The target is a DUF433 domain-containing protein from Myxococcia: MSGLPPVRVMHPHIELKAEDGAPFVRGTRIAVRRLYAWHKGGTSVETLLRRYPTLGPARLFDALAFAYDNLDLVEADLARERSLLAETDPDRPPAPMKQAKLPF

The starting binder is an 82-residue minibinder: SVRAEAERLLRDARAAIARAGDGPASRAQRATLERAVREIERYLREGDYKGLDEFLDKYFSILEDIIERLAAYANRLERAAQ

A model of the two together, with the target as the first chain:
């Protein structure tokens, strides 16, 4: 059980990971949460297309549209990822003796 | 290809680490990326593309986030120095 909110609207270029229900661009490692977070934070579509040159505008816009059709899901997925990163954010006051939650 | 994905991630991580300097605010992020770089380099050196694929399947998105946060921090340092 993934713990994420259910998909409200499925999109043709998006698939959910079997392990945890996280939405990704079909056949890639490109997470919808990543594209959504960067775009929401001000990264342009043009910059995203340069970063992922094989993605193409159709899949990029479909991923962003999926995020806005399924905001509760994508926000929960992003929050889940960011809880692992709390110790690695240089904009936050340093926490003494904390280690990253990554196993490497 | 998995190799191409890994090599791009290595380039981005190394650039972010180099630009961030050695101050305490970015230490945890630099350390995490340095460990990830060593792991990816090991997979490539050993030709273990199955292990590399599994590693990227788990961590590609989170490493991209760390890289972007560190790059944003480096950008702020550079602006403050002007």

The site on the target is rich in arginine, with R29, R33, R34, R50, R51 and R82. It also offers the helical residues W38, E81 and L85, a loop from T88 to D91, and a hydrophobic tail of L102, P103 and F104. The binder meets it with three helices, chiefly the third. All structures and outcomes here are computed predictions, not measurements.

Each trial is compared with the baseline, the best design so far. Edited positions are always the binder's, and the residues they touch are the target's.

Trial 1 makes the replacements L63E and R69Y in helix 3. L63 grazes F104, while R69 forms a salt bridge with D89 and sits near the like-charged R82. The variant ranks far worse, and the model cannot place it with confidence. Losing the salt bridge could be costly, as could putting a charge beside an aromatic ring.

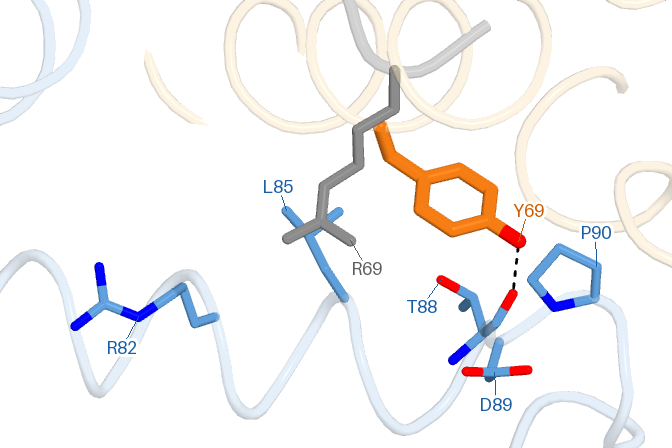
R69Y near target R82, L85 and D89, with the old side chain in gray, the new one in orange and the target's residues in blue. In every panel, a dashed line is a polar contact in that particular model; only those that persist from model to model count as bonds in the text.

Trial 2 tries A25F and T32Y in helix 2, where A25 brushes P90 and T32 lightly touches L102 and F104. This design ranks lower. F25 packs on T88, D89 and P90, and Y32 on L102 and F104, but binder Y59 loses its contact with L102. The new rings may compete with existing packing more than they add to it.

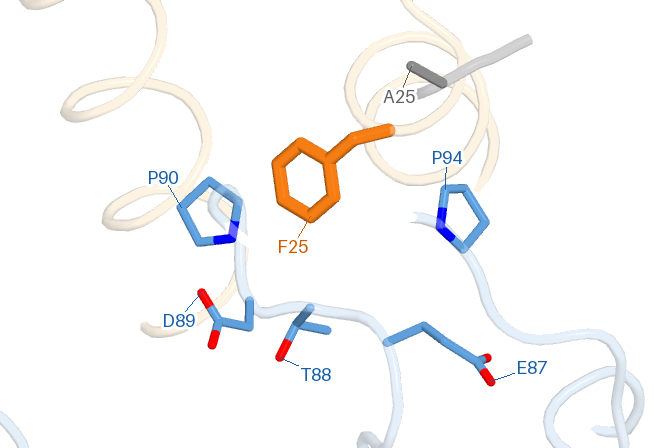
A25F beside target T88, D89 and P90.

Trial 3 pairs E5A with D53N. Both original acids form salt bridges with R29, and D53 also makes a backbone hydrogen bond to it. The result ranks worse, with no reliable pose to inspect. Neither new side chain is charged, so the likely cost is the loss of negative charge around R29.

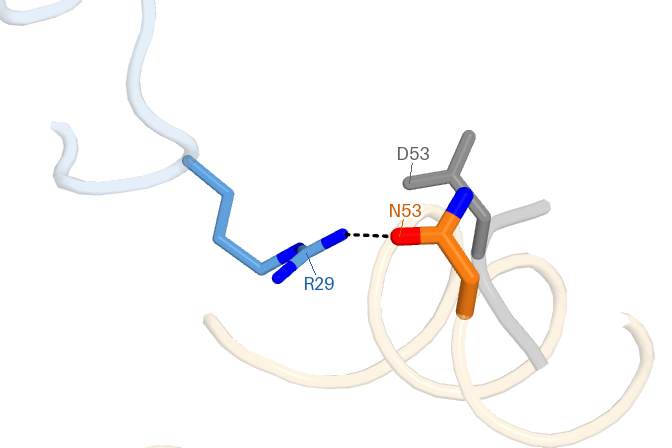
D53N with target R29.

In trial 4, F55Y and Y73E alter the rings that rest on F104 and P90, respectively. The ranking falls, and the binder's placement is uncertain. A hydroxyl may suit the F104 contact poorly, or glutamate may be a poor substitute for a ring against proline.

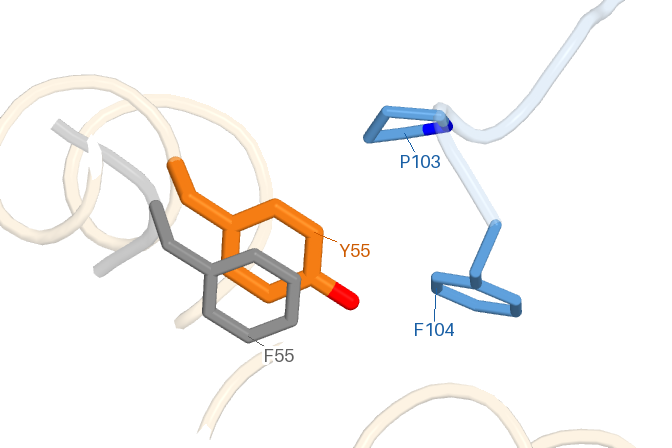
F55Y near target P103 and F104.

Trial 5 combines A28P and E68T. A28 has no lasting contact with the target, and E68 lies against W38. The pair ranks below the baseline. P28 packs on M97, K98 and Q99, and T68 still meets W38, so the contacts do not explain the drop. Proline and threonine are both less favorable in a helix than the residues they replace, which may matter.

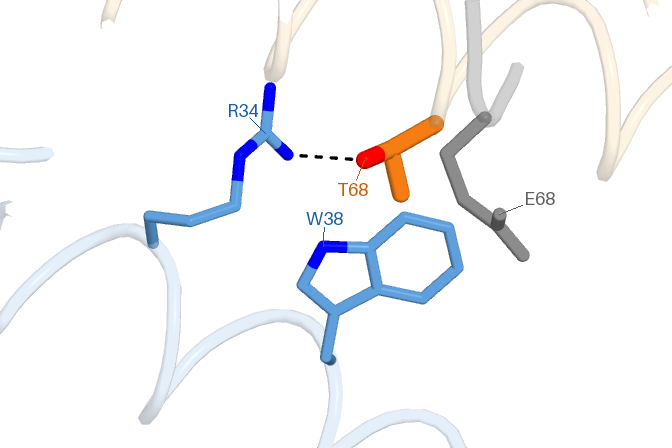
E68T beside target R34 and W38.

Trial 6 brings in L63M and I66Q, at positions that only skim F104 and T88, respectively. It ranks worse. M63 makes no consistent contact, and Q66 just reaches L85. Even lightly engaged hydrophobic residues may help shape the binding face, a job these more flexible side chains could do less well.

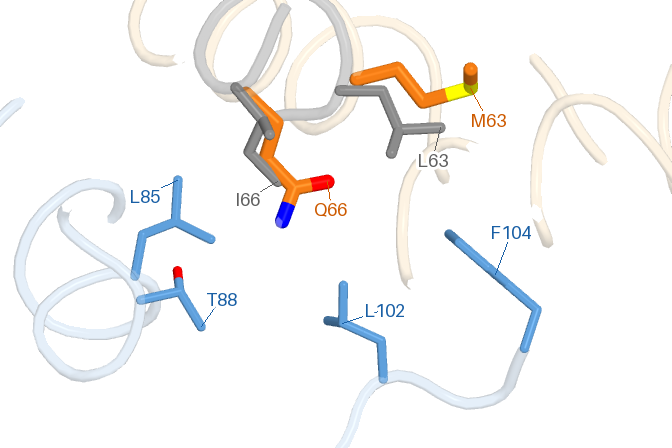
I66Q and L63M near target L85, T88, L102 and F104.

Trial 7 consists of D53E and S61Y. D53 holds R29 through a salt bridge and a backbone hydrogen bond, and S61 hydrogen-bonds to R33 and E81. The design ranks much lower and yields no trustworthy pose. D53E keeps its charge, so suspicion falls more on fitting a tyrosine into serine's small polar niche, though neither change is tested alone.

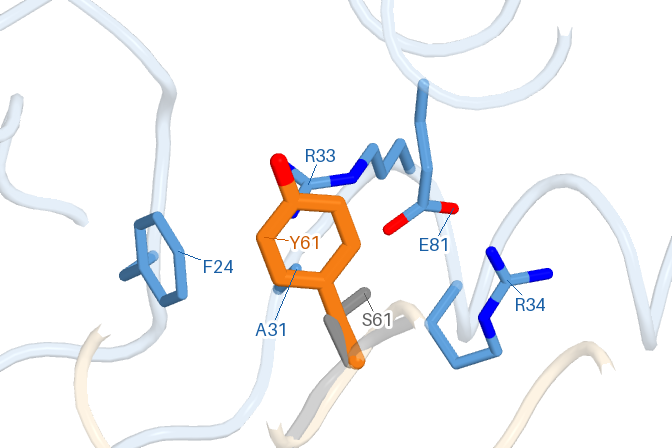
S61Y, with the variant laid onto the earlier design's pose, among target R33, R34 and E81.

Trial 8 introduces F60Q and D65E. F60 packs on R29. D65 packs on R34 and L85 and forms a salt bridge with R34, close to the like-charged E81. This variant ranks far higher and becomes the baseline.

Q60 keeps the R29 contact, while E65 forms salt bridges with both R34 and R82 and packs on R82 and L85. Binder S61 also gains hydrogen bonds to R34, and binder D57 a backbone hydrogen bond to K17. Glutamate's extra reach plausibly suits the gap between the arginines, and glutamine may fit the charged surroundings of R29 better than a ring.

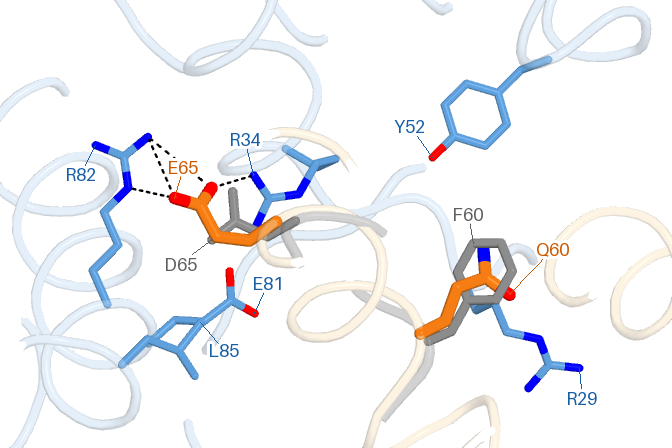
D65E and F60Q with target R29, R34, E81 and R82.

Trial 9 tests S26Y and L56A. S26 is in slight contact with P90, and L56 lies against R29. The ranking drops sharply. Y26 finds no stable partner, and A56 still touches R29. Binder Q29 loses its hydrogen bond to the T88 backbone and its packing on P90, and new salt bridges to K17 and E87 do not make up the difference. The tyrosine may disturb the fit against the loop, or alanine may give R29 too little support.

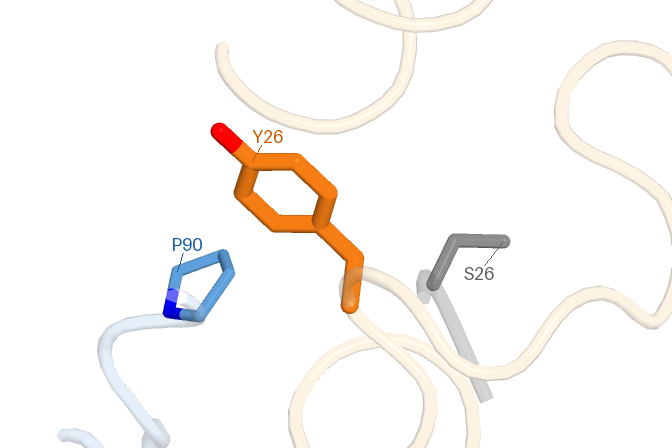
S26Y near target P90.

Trial 10 applies Q60R and E65D. Q60 rests on R29, while E65 bridges R34 and R82 and packs on R82 and L85. Together the replacements rank far worse. R60 packs on R29 and Y52 but brings positive charge close to R29. D65 keeps the salt bridges and packs on R34, losing the packing on R82 and L85. Both repulsion and shorter reach could contribute.

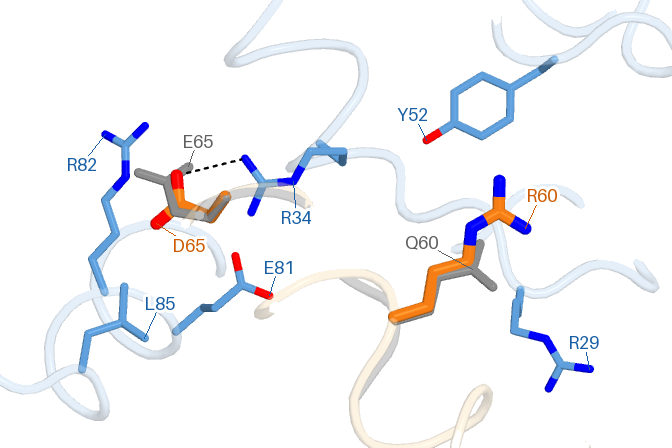
E65D and Q60R with target R29, R34, Y52 and R82.

Trial 11 makes A28S and Q29L. In the current baseline, A28 touches M97, and Q29 packs on T88 and P90 with a hydrogen bond to the T88 backbone. The design ranks better, and both replacements are carried forward. S28 now lies against T88, and L29 keeps the packing on T88 and P90 without the hydrogen bond. Binder T32 settles onto F104 and R69 onto L85, although E39 leaves F104. Close packing may matter more at this loop than that polar bond.

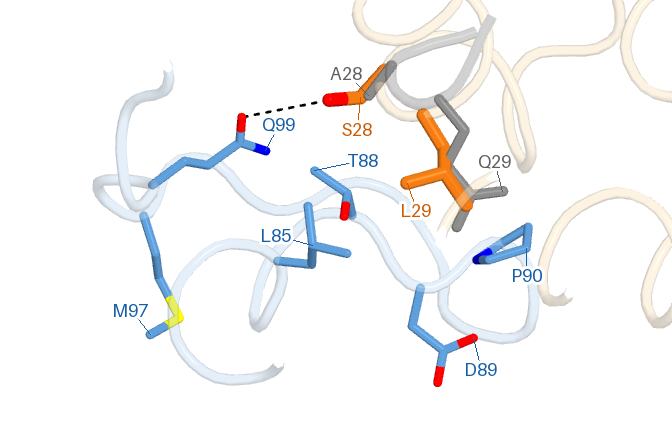
Q29L and A28S near target T88, P90 and M97.

Trial 12 joins A25L to I62P. A25 sits at the fringe of D89, P90 and R92. I62 packs among E81, L84, L85 and L102, with a backbone hydrogen bond to E81. A lower ranking follows. L25 only brushes D89, and P62 retains just the packing on E81 and L85. Proline has no backbone NH and tends to bend a helix, making it the likelier cause.

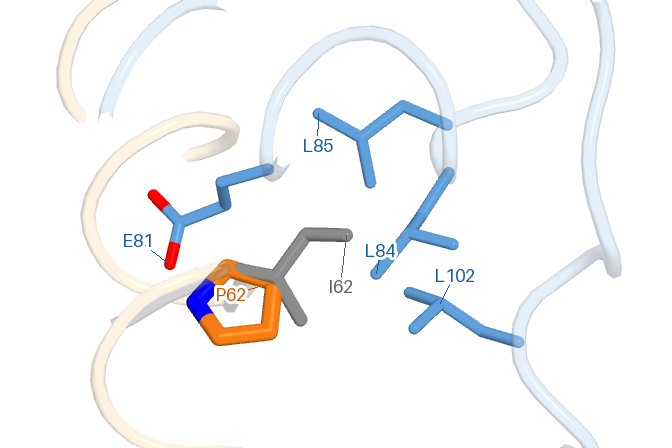
I62P among target E81, L84, L85 and L102.

Trial 13 uses E68D and A72R. E68 packs on W38, and A72 has no regular partner. The variant ranks higher and takes over as the baseline. D68 stays on W38, while R72 reaches G41. Binder R8 gains packing on P53, and R69 a hydrogen bond to the L85 backbone. A long side chain at 72 may extend the interface over the surface that glycine leaves open, though D68 could share the credit.

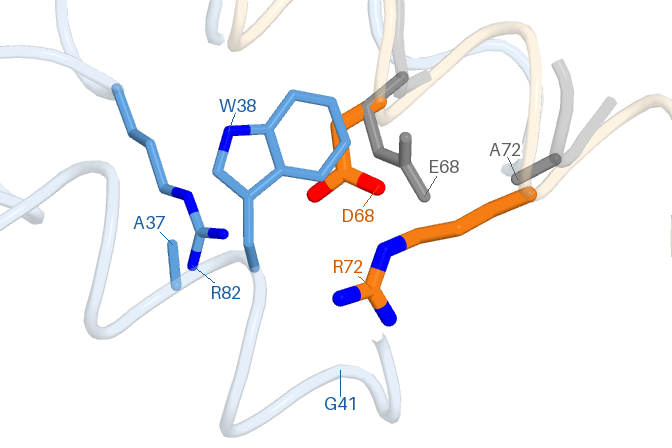
E68D and A72R beside target W38 and G41.

Trial 14 makes A36G and R72K, where A36 packs on F104 and R72 on G41. The ranking is essentially unchanged, so the baseline stays. K72 still reaches G41, while G36 hardly meets F104. Binder E39 regains F104, but T32 loses it, Y73 leaves P90 and R69 gives up its hydrogen bond to L85. Lysine seems a workable stand-in at 72, unless the two replacements offset each other.

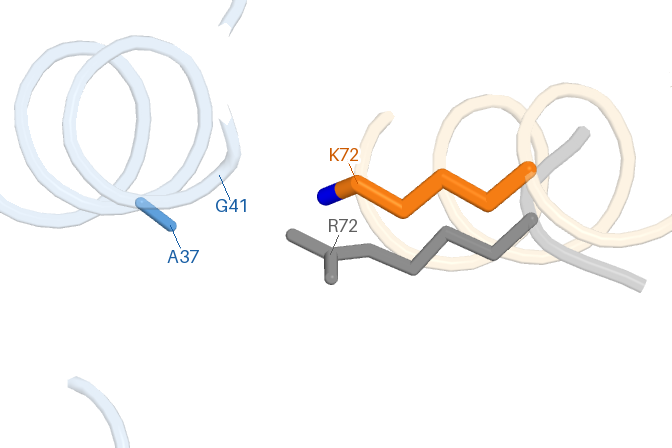
R72K near target A37 and G41.

Trial 15 combines S28R with E65D. S28 packs on T88, and E65 both packs on and forms salt bridges with R34 and R82. This one ranks worse. R28 leaves T88 and only grazes A86 and K98. D65 again keeps its salt bridges but loses packing on R82, and binder L29 comes off P90. That fits a preference for glutamate at 65, although R28 may also be responsible.

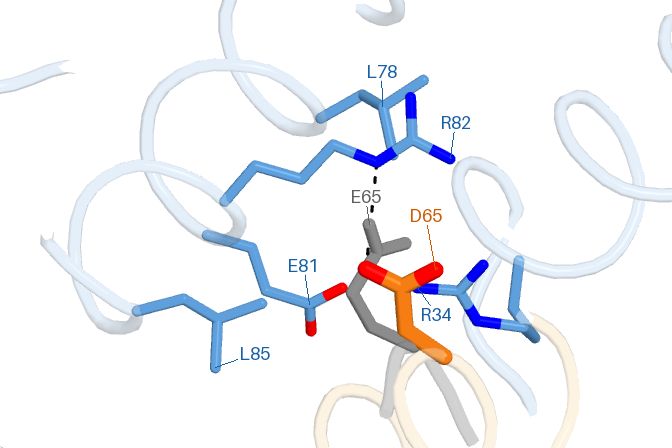
E65D among target R34, E81 and R82.

Trial 16 pairs A36V with Q60R, at positions that pack on F104 and R29, respectively. It ranks far below the baseline. V36 stays on F104 and R60 packs on R29 and Y52, while binder D12 loses its salt bridge with R51. Both trials containing R60 fall steeply, with different accompanying replacements, which suggests that arginine suits this basic patch poorly.

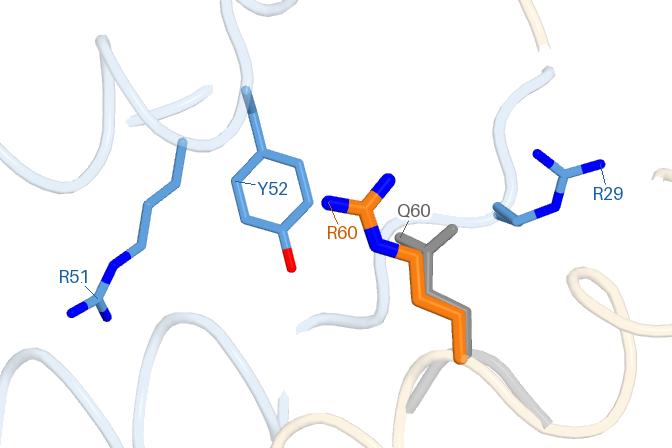
Q60R with target R29, R51 and Y52.

The best design overall comes from trial 13. It carries A28S, Q29L, F60Q, D65E, E68D and A72R, ranks far better than the start, and has a confidently predicted interface: SVRAEAERLLRDARAAIARAGDGPASRSLRATLERAVREIERYLREGDYKGLDEFLDKYQSILEEIIDRLARYANRLERAAQ

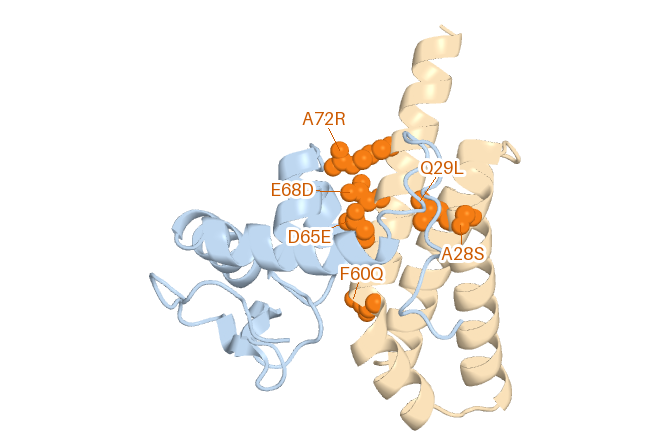
The final complex, with the target in pale blue, the binder in pale orange and the side chains that differ from the start as orange spheres.

Since every trial changes two residues, preferences at single positions remain inferences. The predictions favor a binder that meets the target's arginines with acids: E5, D53 and D57 around R29, D12 at R51, and glutamate at 65 between R34 and R82. They also favor neutral Q60 and hydrophobic L56 against R29, and a small hydrogen-bonding serine at 61 for R33, R34 and E81.

Nonpolar packing carries much of the rest. Binder F55, Y59 and L63 gather around the target's F104, I62 and I66 cover L85, and L29 and Y73 rest on P90, with a small S28 against T88. Farther along helix 3, the favored design has D68 on W38, a long basic residue at 72 over G41, and R76 paired with D91.

The predictions argue against arginine at 60, removing the acids around R29, a large ring at 61 and proline within the binding helices. Added bulk at 25, 26, 28 or 32 also appears only in lower-ranked designs, even when it creates new contacts.